# Mutating a minibinder against a Blautia HicB antitoxin

The target is a HicB family antitoxin from a type II toxin-antitoxin system in Blautia.

Target sequence: MNYCILLKYSAEEKRYVVTVPDLPGCMADGESPNEAYENVKIVMREWMETAQADGRPIPEPVFGRDKF

Starting binder: SLTITLKDGKDIAKVRDGGTEIIIKLTKDKNGNITQITAYIFKDDGAKIILELDVKTEEEIDEALDAIASFLSLILGKPVEIIFKR

All structures and mutation effects here are computed predictions, not measurements.

## The pairing strand and its entry loop

Does Lys48→Arg + Glu52→Arg improve binding, or is it a liability? In the parent, our starting binder, Lys48 touches target Cys4, and Glu52 forms a salt bridge with target Lys8. The pair is a predicted liability. Arg48 sits near target Arg65 and the salt bridge disappears, so unfavorable charge could matter at either site.

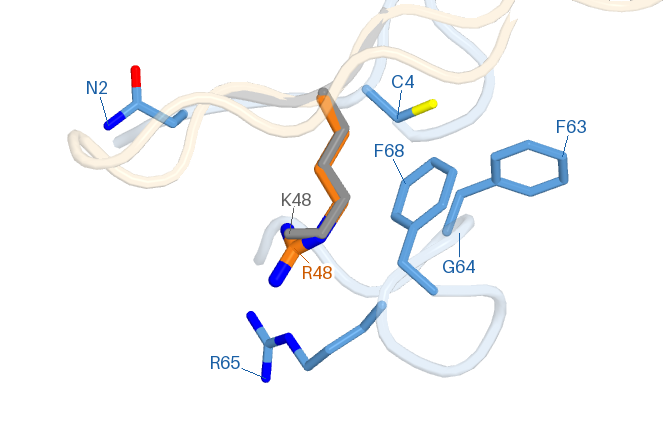
Lys48→Arg near target Cys4 and Arg65, with the old side chain gray, the new one orange and target residues blue. Dashes in these pictures mark polar contacts in a single prediction; only those that persist from model to model count as bonds in the text.

Would Leu51→Lys + Leu53→Ile make the binder better? These strand leucines rest against target Leu7 and Tyr16, respectively. Probably not; it looks far worse. The candidate cannot be placed reliably on the target, so the cost of burying a lysine is only a possible explanation.

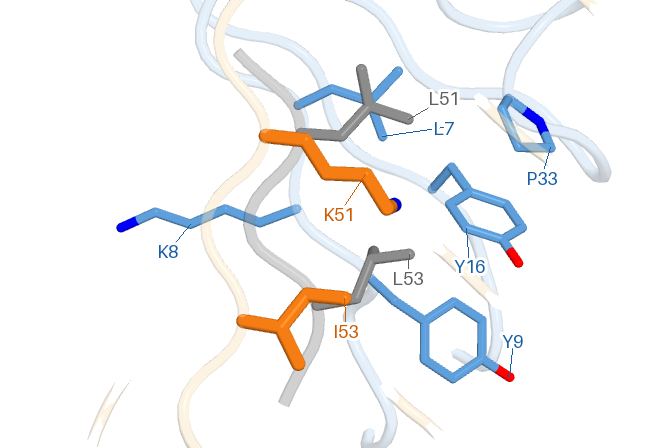
Leu51→Lys + Leu53→Ile with target Leu7, Tyr16 and Pro33.

What happens to binding with Lys48→Glu + Glu52→Pro? The old residues make backbone hydrogen bonds to target Ile5 and Leu7, respectively. Predicted binding deteriorates sharply. Glu48 keeps its bond, but Pro52 loses both its bond and the salt bridge. Proline has no amide hydrogen and probably disrupts the strand pairing.

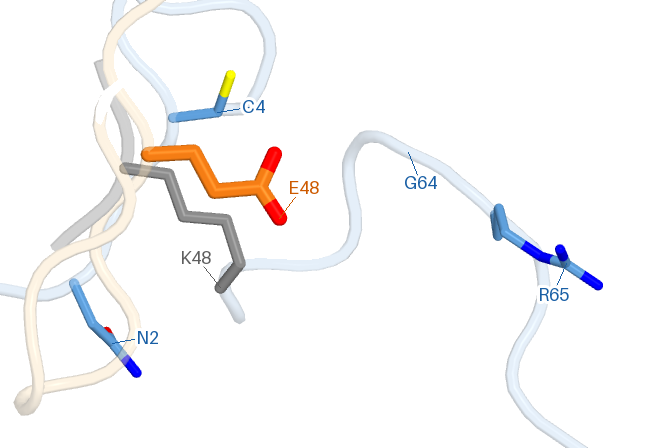
Lys48→Glu beside target Cys4 and Arg65.

Is Ile12→Leu + Lys48→Glu an improvement or a liability? Ile12 has no steady target contact, while Lys48 leans on target Cys4. Neither; the prediction is neutral. Leu12 grazes target Phe68, and Glu48 adds target Gly64. Since Glu48 is tolerated here, Pro52 likely caused the previous drop.

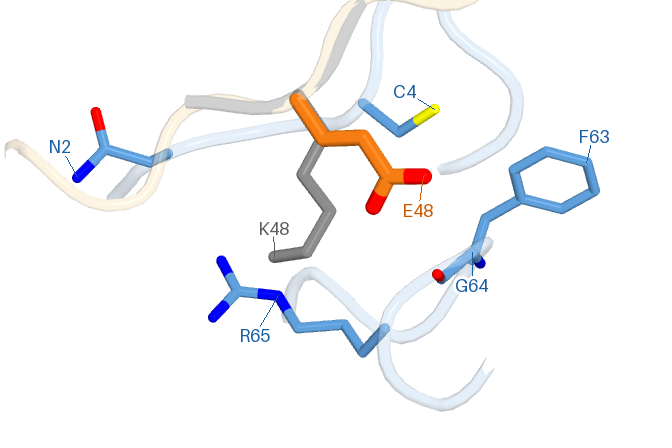
Lys48→Glu with target Cys4, Phe63 and Gly64.

Would Lys48→Pro + Ser70→Asn make a better binder? Lys48 lies in the loop beside target Cys4, and helix residue Ser70 only brushes target Asn34. The prediction says yes, and this candidate becomes the parent. Pro48 keeps the backbone bond to target Ile5, Asn70 gains a backbone hydrogen bond with target Asn34, and binder Ala47 settles against target Tyr3 and Cys4. Proline may steady the loop, though either mutation could be responsible.

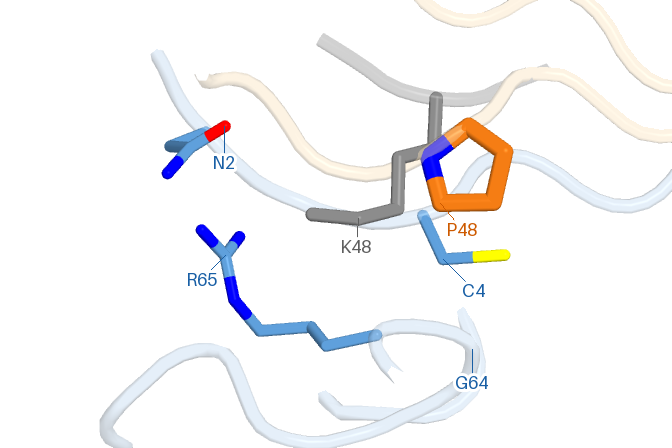
Lys48→Pro beside target Cys4 and Gly64.

## The helix face and the sheet

How does binding respond to Tyr40→Phe + Leu74→Asn? In this parent, sheet residue Tyr40 lacks a steady contact, and helix residue Leu74 touches target Asn34. Predicted binding stays level. Phe40 meets target Phe68, and Asn74 hydrogen-bonds to target Asn34 while binder Asn70 stops doing so, perhaps an even trade.

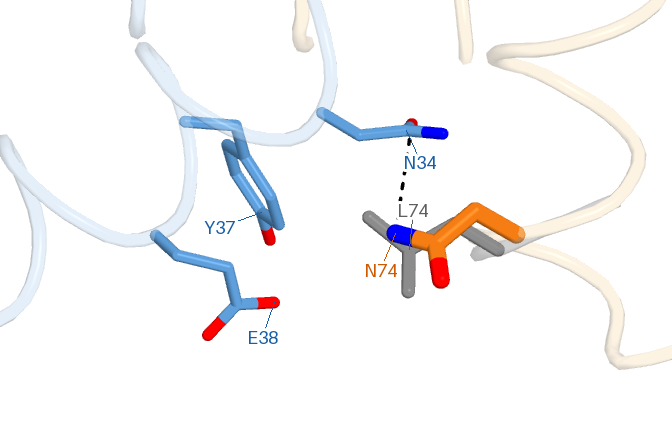
Leu74→Asn with target Asn34, Tyr37 and Glu38.

Does Tyr40→Phe + Phe71→Leu help or hurt? Tyr40 has no regular partner, whereas Phe71 lies across Pro33, Asn34 and Tyr37 of the target helix. Neither; it is modelled as neutral. Phe40 skims target Phe68, and Leu71 holds target Asn34 and Tyr37, suggesting that a smaller hydrophobic side chain can serve here.

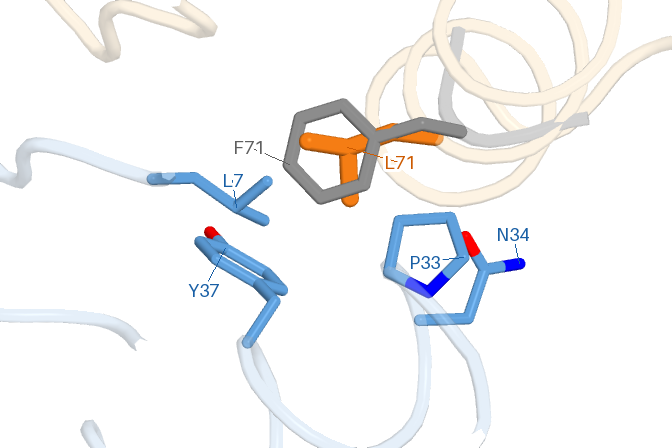
Phe71→Leu with target Pro33, Asn34 and Tyr37.

## Where loop, strand and helix meet the target

Would Ala47→Leu + Ile49→Leu improve the binder? Ala47 touches target Tyr3 and Cys4, and Ile49 touches target Ile5 and Tyr37. Probably not; it looks unchanged. Leu49 keeps the same partners. Leu47 bonds to the backbone of target Asn2 and reaches target Pro61, Val62 and Arg65, but binder Pro48 leaves target Cys4, which may offset those gains.

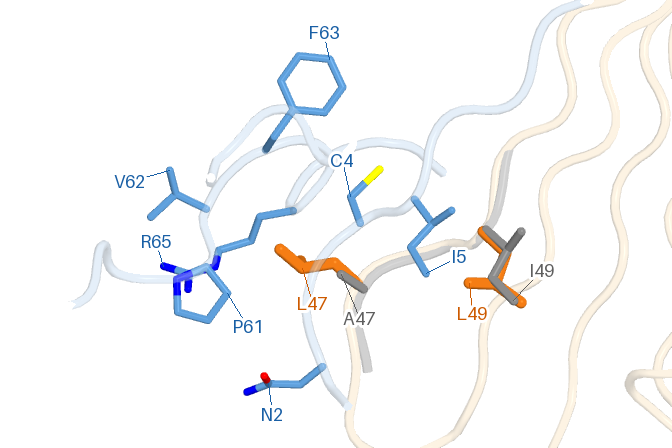
Ala47→Leu + Ile49→Leu with target Asn2, Ile5 and Pro61.

What happens when the binder carries Ile50→Val + Phe71→Tyr? Ile50 covers target Cys4 and Leu6, and Phe71 sits on the target helix. Predicted binding falls steeply. The shorter Val50 loses target Cys4. Tyr71 keeps its partners, but binder Ile75 loses target Tyr37. Thinner packing or a poorly accommodated hydroxyl could be to blame.

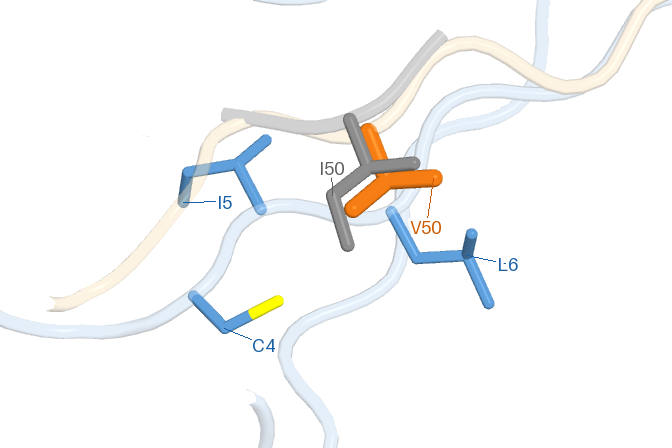
Ile50→Val with target Cys4, Ile5 and Leu6.

Is Ile49→Phe + Leu51→Met a gain or a liability? Ile49 contacts target Ile5 and Tyr37, and Leu51 contacts target Leu7. It's a predicted liability. Those contacts survive and Met51 adds target Pro33, while binder Asn70 loses its hydrogen bond. A neutral candidate lost that bond too, so the contacts don't explain the decline.

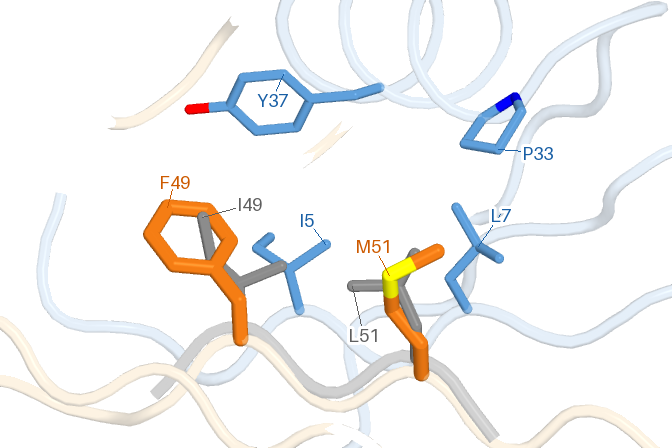
Ile49→Phe + Leu51→Met with target Ile5, Leu7, Pro33 and Tyr37.

Would the binder be better with Ala47→Thr + Ala67→Phe? Ala47 lies against target Tyr3 and Cys4, and Ala67 against target Pro33. Probably not; it looks much worse. Thr47 hydrogen-bonds to the backbone of target Asn2 and Phe67 reaches target Leu7, but binder Pro48 loses its backbone bond to target Ile5. Either larger side chain might be prying the strands apart.

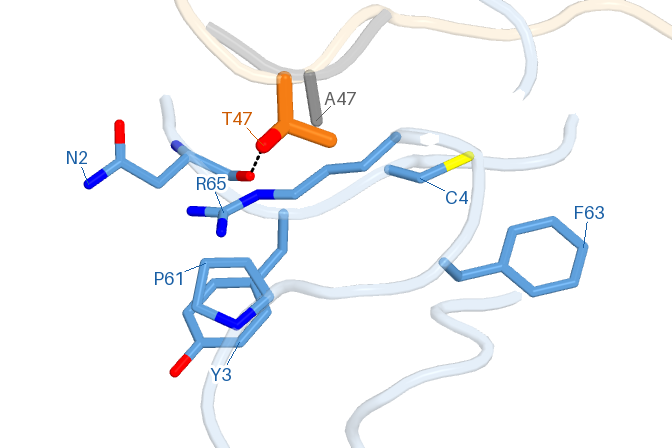
Ala47→Thr with target Asn2, Tyr3 and Cys4.

What does Leu51→Asp + Leu74→Glu do to binding? The leucines touch target Leu7 and Asn34, respectively. Computed binding deteriorates badly. Glu74 hydrogen-bonds to target Asn34, but the binder loop loses contacts around target Tyr3, Cys4 and Gly64. Asp51 remains against target Leu7, probably a costly place for a charge that prefers water.

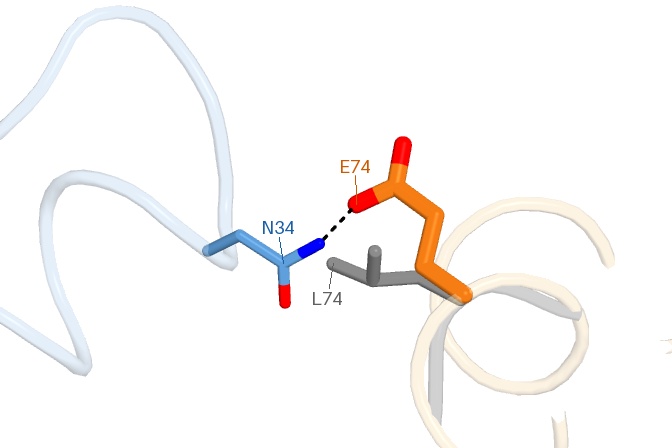
Leu74→Glu beside target Asn34, with the old binder laid onto the new pose.

Does Ala47→Pro + Ala67→Thr improve binding or impair it? Ala47 meets target Tyr3 and Cys4, while Ala67 meets target Pro33. Neither; the expected effect is neutral. Both positions keep their partners, with Pro47 adding target Asn2 and Thr67 adding target Tyr16. These modest size increases seem to fit, though some contacts elsewhere slip.

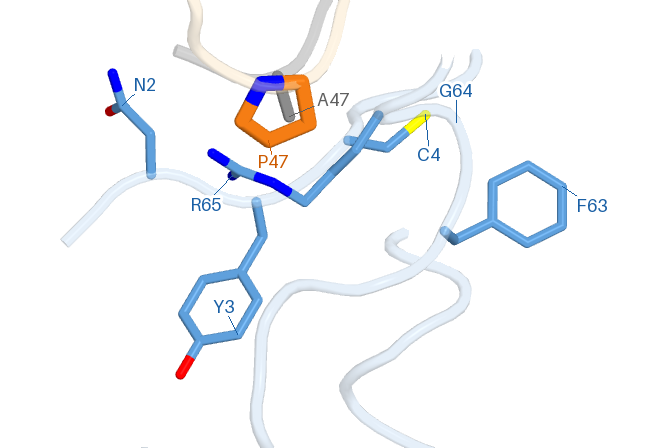
Ala47→Pro with target Asn2, Tyr3 and Cys4.

## The target's helix and tail

Would Glu59→Lys + Leu74→Phe make the binder better? Glu59 has no steady target contact, and Leu74 rests on target Asn34. Probably, yes, and this candidate becomes the parent. Phe74 spans target Asn34 and Glu38, while Lys59 still lacks a partner. At the target's tail, binder Lys14 bonds to the backbone of target Phe68, and binder Glu21 forms a salt bridge with target Lys67, despite binder Arg16's positive charge nearby. The ring's broader reach is a plausible cause, but the mutations are not tested separately.

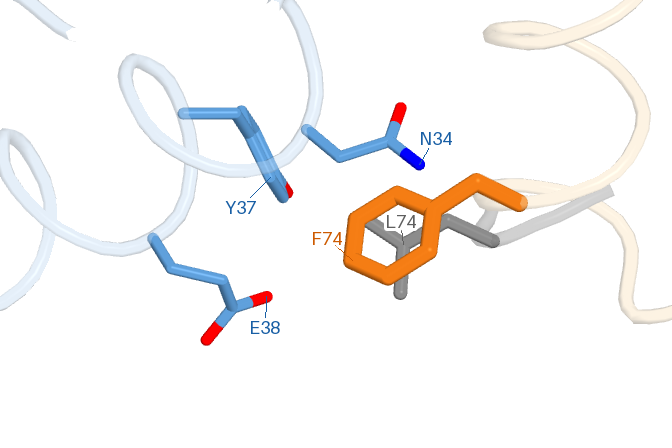
Leu74→Phe with target Asn34, Tyr37 and Glu38.

What happens to binding with Glu21→Gln + Phe71→Arg? Glu21 pairs with target Lys67, and Phe71 now nestles among target Leu7, Pro33, Asn34 and Tyr37. Predicted binding drops sharply, and no dependable arrangement of the complex emerges. Arginine probably suits that largely nonpolar patch poorly, and removing the salt bridge may add to the cost.

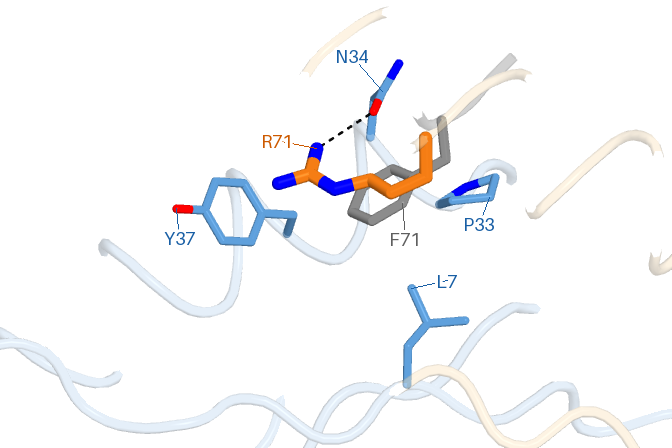
Phe71→Arg with target Leu7, Pro33, Asn34 and Tyr37.

Is Leu51→Glu + Phe74→Asn an asset or a liability? Leu51 now touches target Leu7, Tyr16 and Pro33, and Phe74 covers target Asn34 and Glu38. It's a modelled liability. Glu51 retains only target Leu7, while Asn74 hydrogen-bonds to target Asn34 but loses Glu38. Reduced nonpolar packing at either site could explain it.

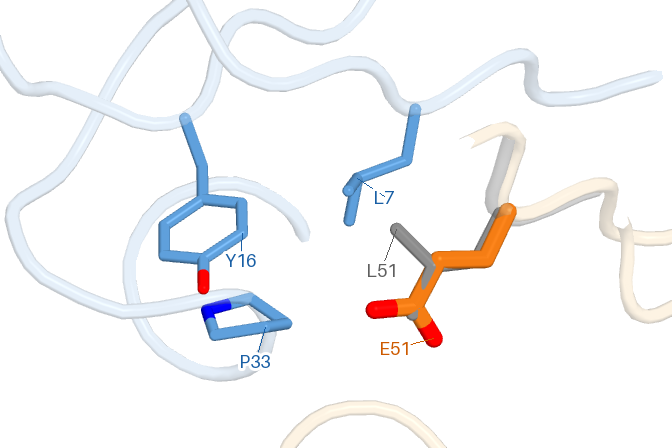
Leu51→Glu with target Leu7, Tyr16 and Pro33.

Would Tyr40→Phe + Phe71→Tyr give a better binder? Tyr40 now touches target Phe68, and Phe71 bridges target Leu7 and the target helix. Probably not; it looks far worse. Phe40 keeps its partner, but Tyr71 loses target Leu7, and the bonds from binder Lys14 and Glu21 to the tail vanish. Phe40 has appeared in neutral candidates, whereas both Tyr71 candidates fare badly, making the added hydroxyl the likelier culprit.

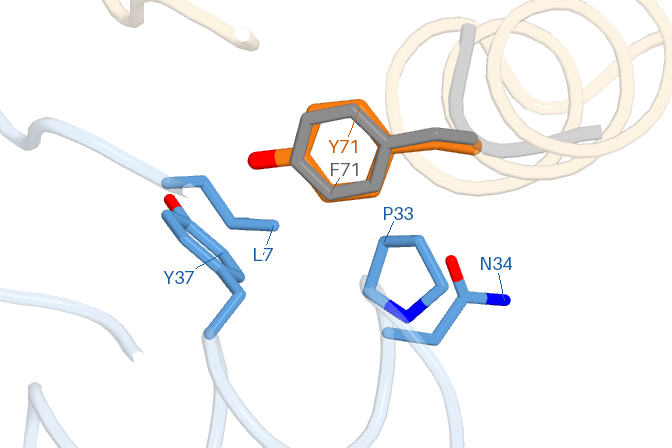
Phe71→Tyr with target Leu7, Pro33, Asn34 and Tyr37.

How does binding fare with Glu21→Leu + Phe71→Asn? Glu21 supplies the salt bridge to target Lys67, and Phe71 fills the patch around target Pro33. Predicted binding deteriorates greatly, leaving no trustworthy placement to inspect. Asparagine is uncharged, so polarity itself may be unwelcome at binder position 71, although Glu21 is again removed alongside it.

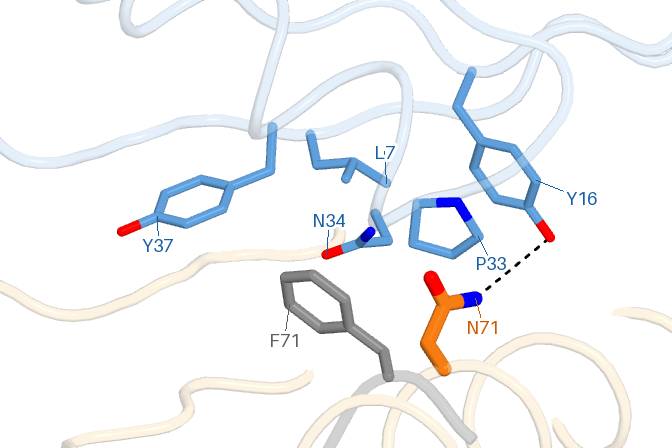
Phe71→Asn with target Leu7, Tyr16, Pro33 and Tyr37.

Does Tyr40→Phe + Phe74→Gln improve binding, or is it a liability? Tyr40 contacts target Phe68, and Phe74 lies over target Asn34 and Glu38. It's a predicted liability. Phe40 holds its contact and Gln74 hydrogen-bonds to both of the ring's former partners, while binder Lys14 loses its bond to the tail. Hydrogen bonds that compete with water may be a poor substitute for the ring's packing.

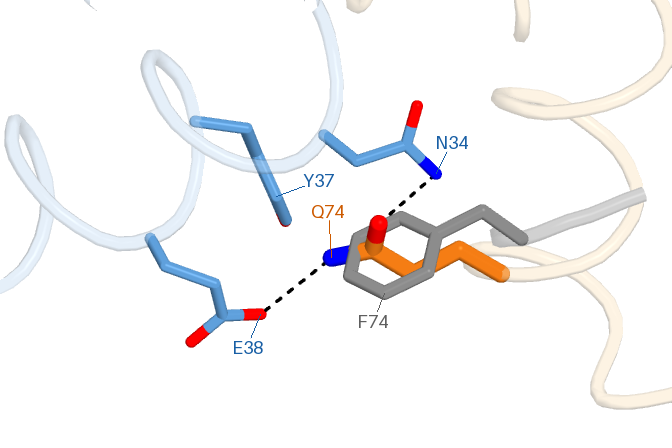
Phe74→Gln with target Asn34, Tyr37 and Glu38.

## The whole interface

The best design carries Lys48→Pro + Glu59→Lys + Ser70→Asn + Leu74→Phe. It is predicted to bind far better than the starting binder, with a confidently modelled interface.

Final sequence: SLTITLKDGKDIAKVRDGGTEIIIKLTKDKNGNITQITAYIFKDDGAPIILELDVKTEKEIDEALDAIANFLSFILGKPVEIIFKR

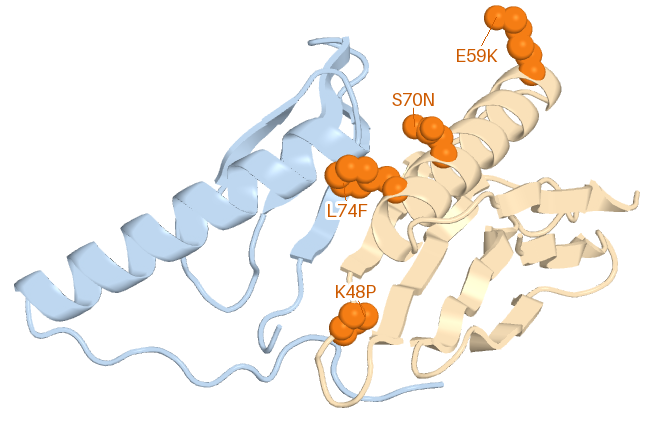
The final complex, with the target pale blue, the binder pale orange and side chains that differ from the start as orange spheres.

The predictions favor a binder whose positions 48, 50 and 52 pair backbone to backbone with target Ile5 and Leu7. Proline fits at loop position 48 but appears harmful at strand position 52, where glutamate complements target Lys8. Between them, the preferred side chains are the hydrophobic Ile49, Ile50 and Leu51. Every candidate with a charge at 51 fares worse, though each also carries another mutation.

On the binder helix, the predictions favor a nonpolar residue at 71, with phenylalanine retained, leucine tolerated, and tyrosine, arginine and asparagine best avoided. At 74, phenylalanine over target Asn34 and Glu38 looks preferable to polar side chains, even those that make hydrogen bonds. Alanine or threonine looks safer than a ring at 67.

At the target's tail, the favored design surrounds target Phe68 with binder Ile12, Ile23 and Tyr40, and offers Glu21 to target Lys67. Throughout, extra contacts appear to count for less than intact strand pairing and a nonpolar face against target Leu7, Pro33 and Tyr37.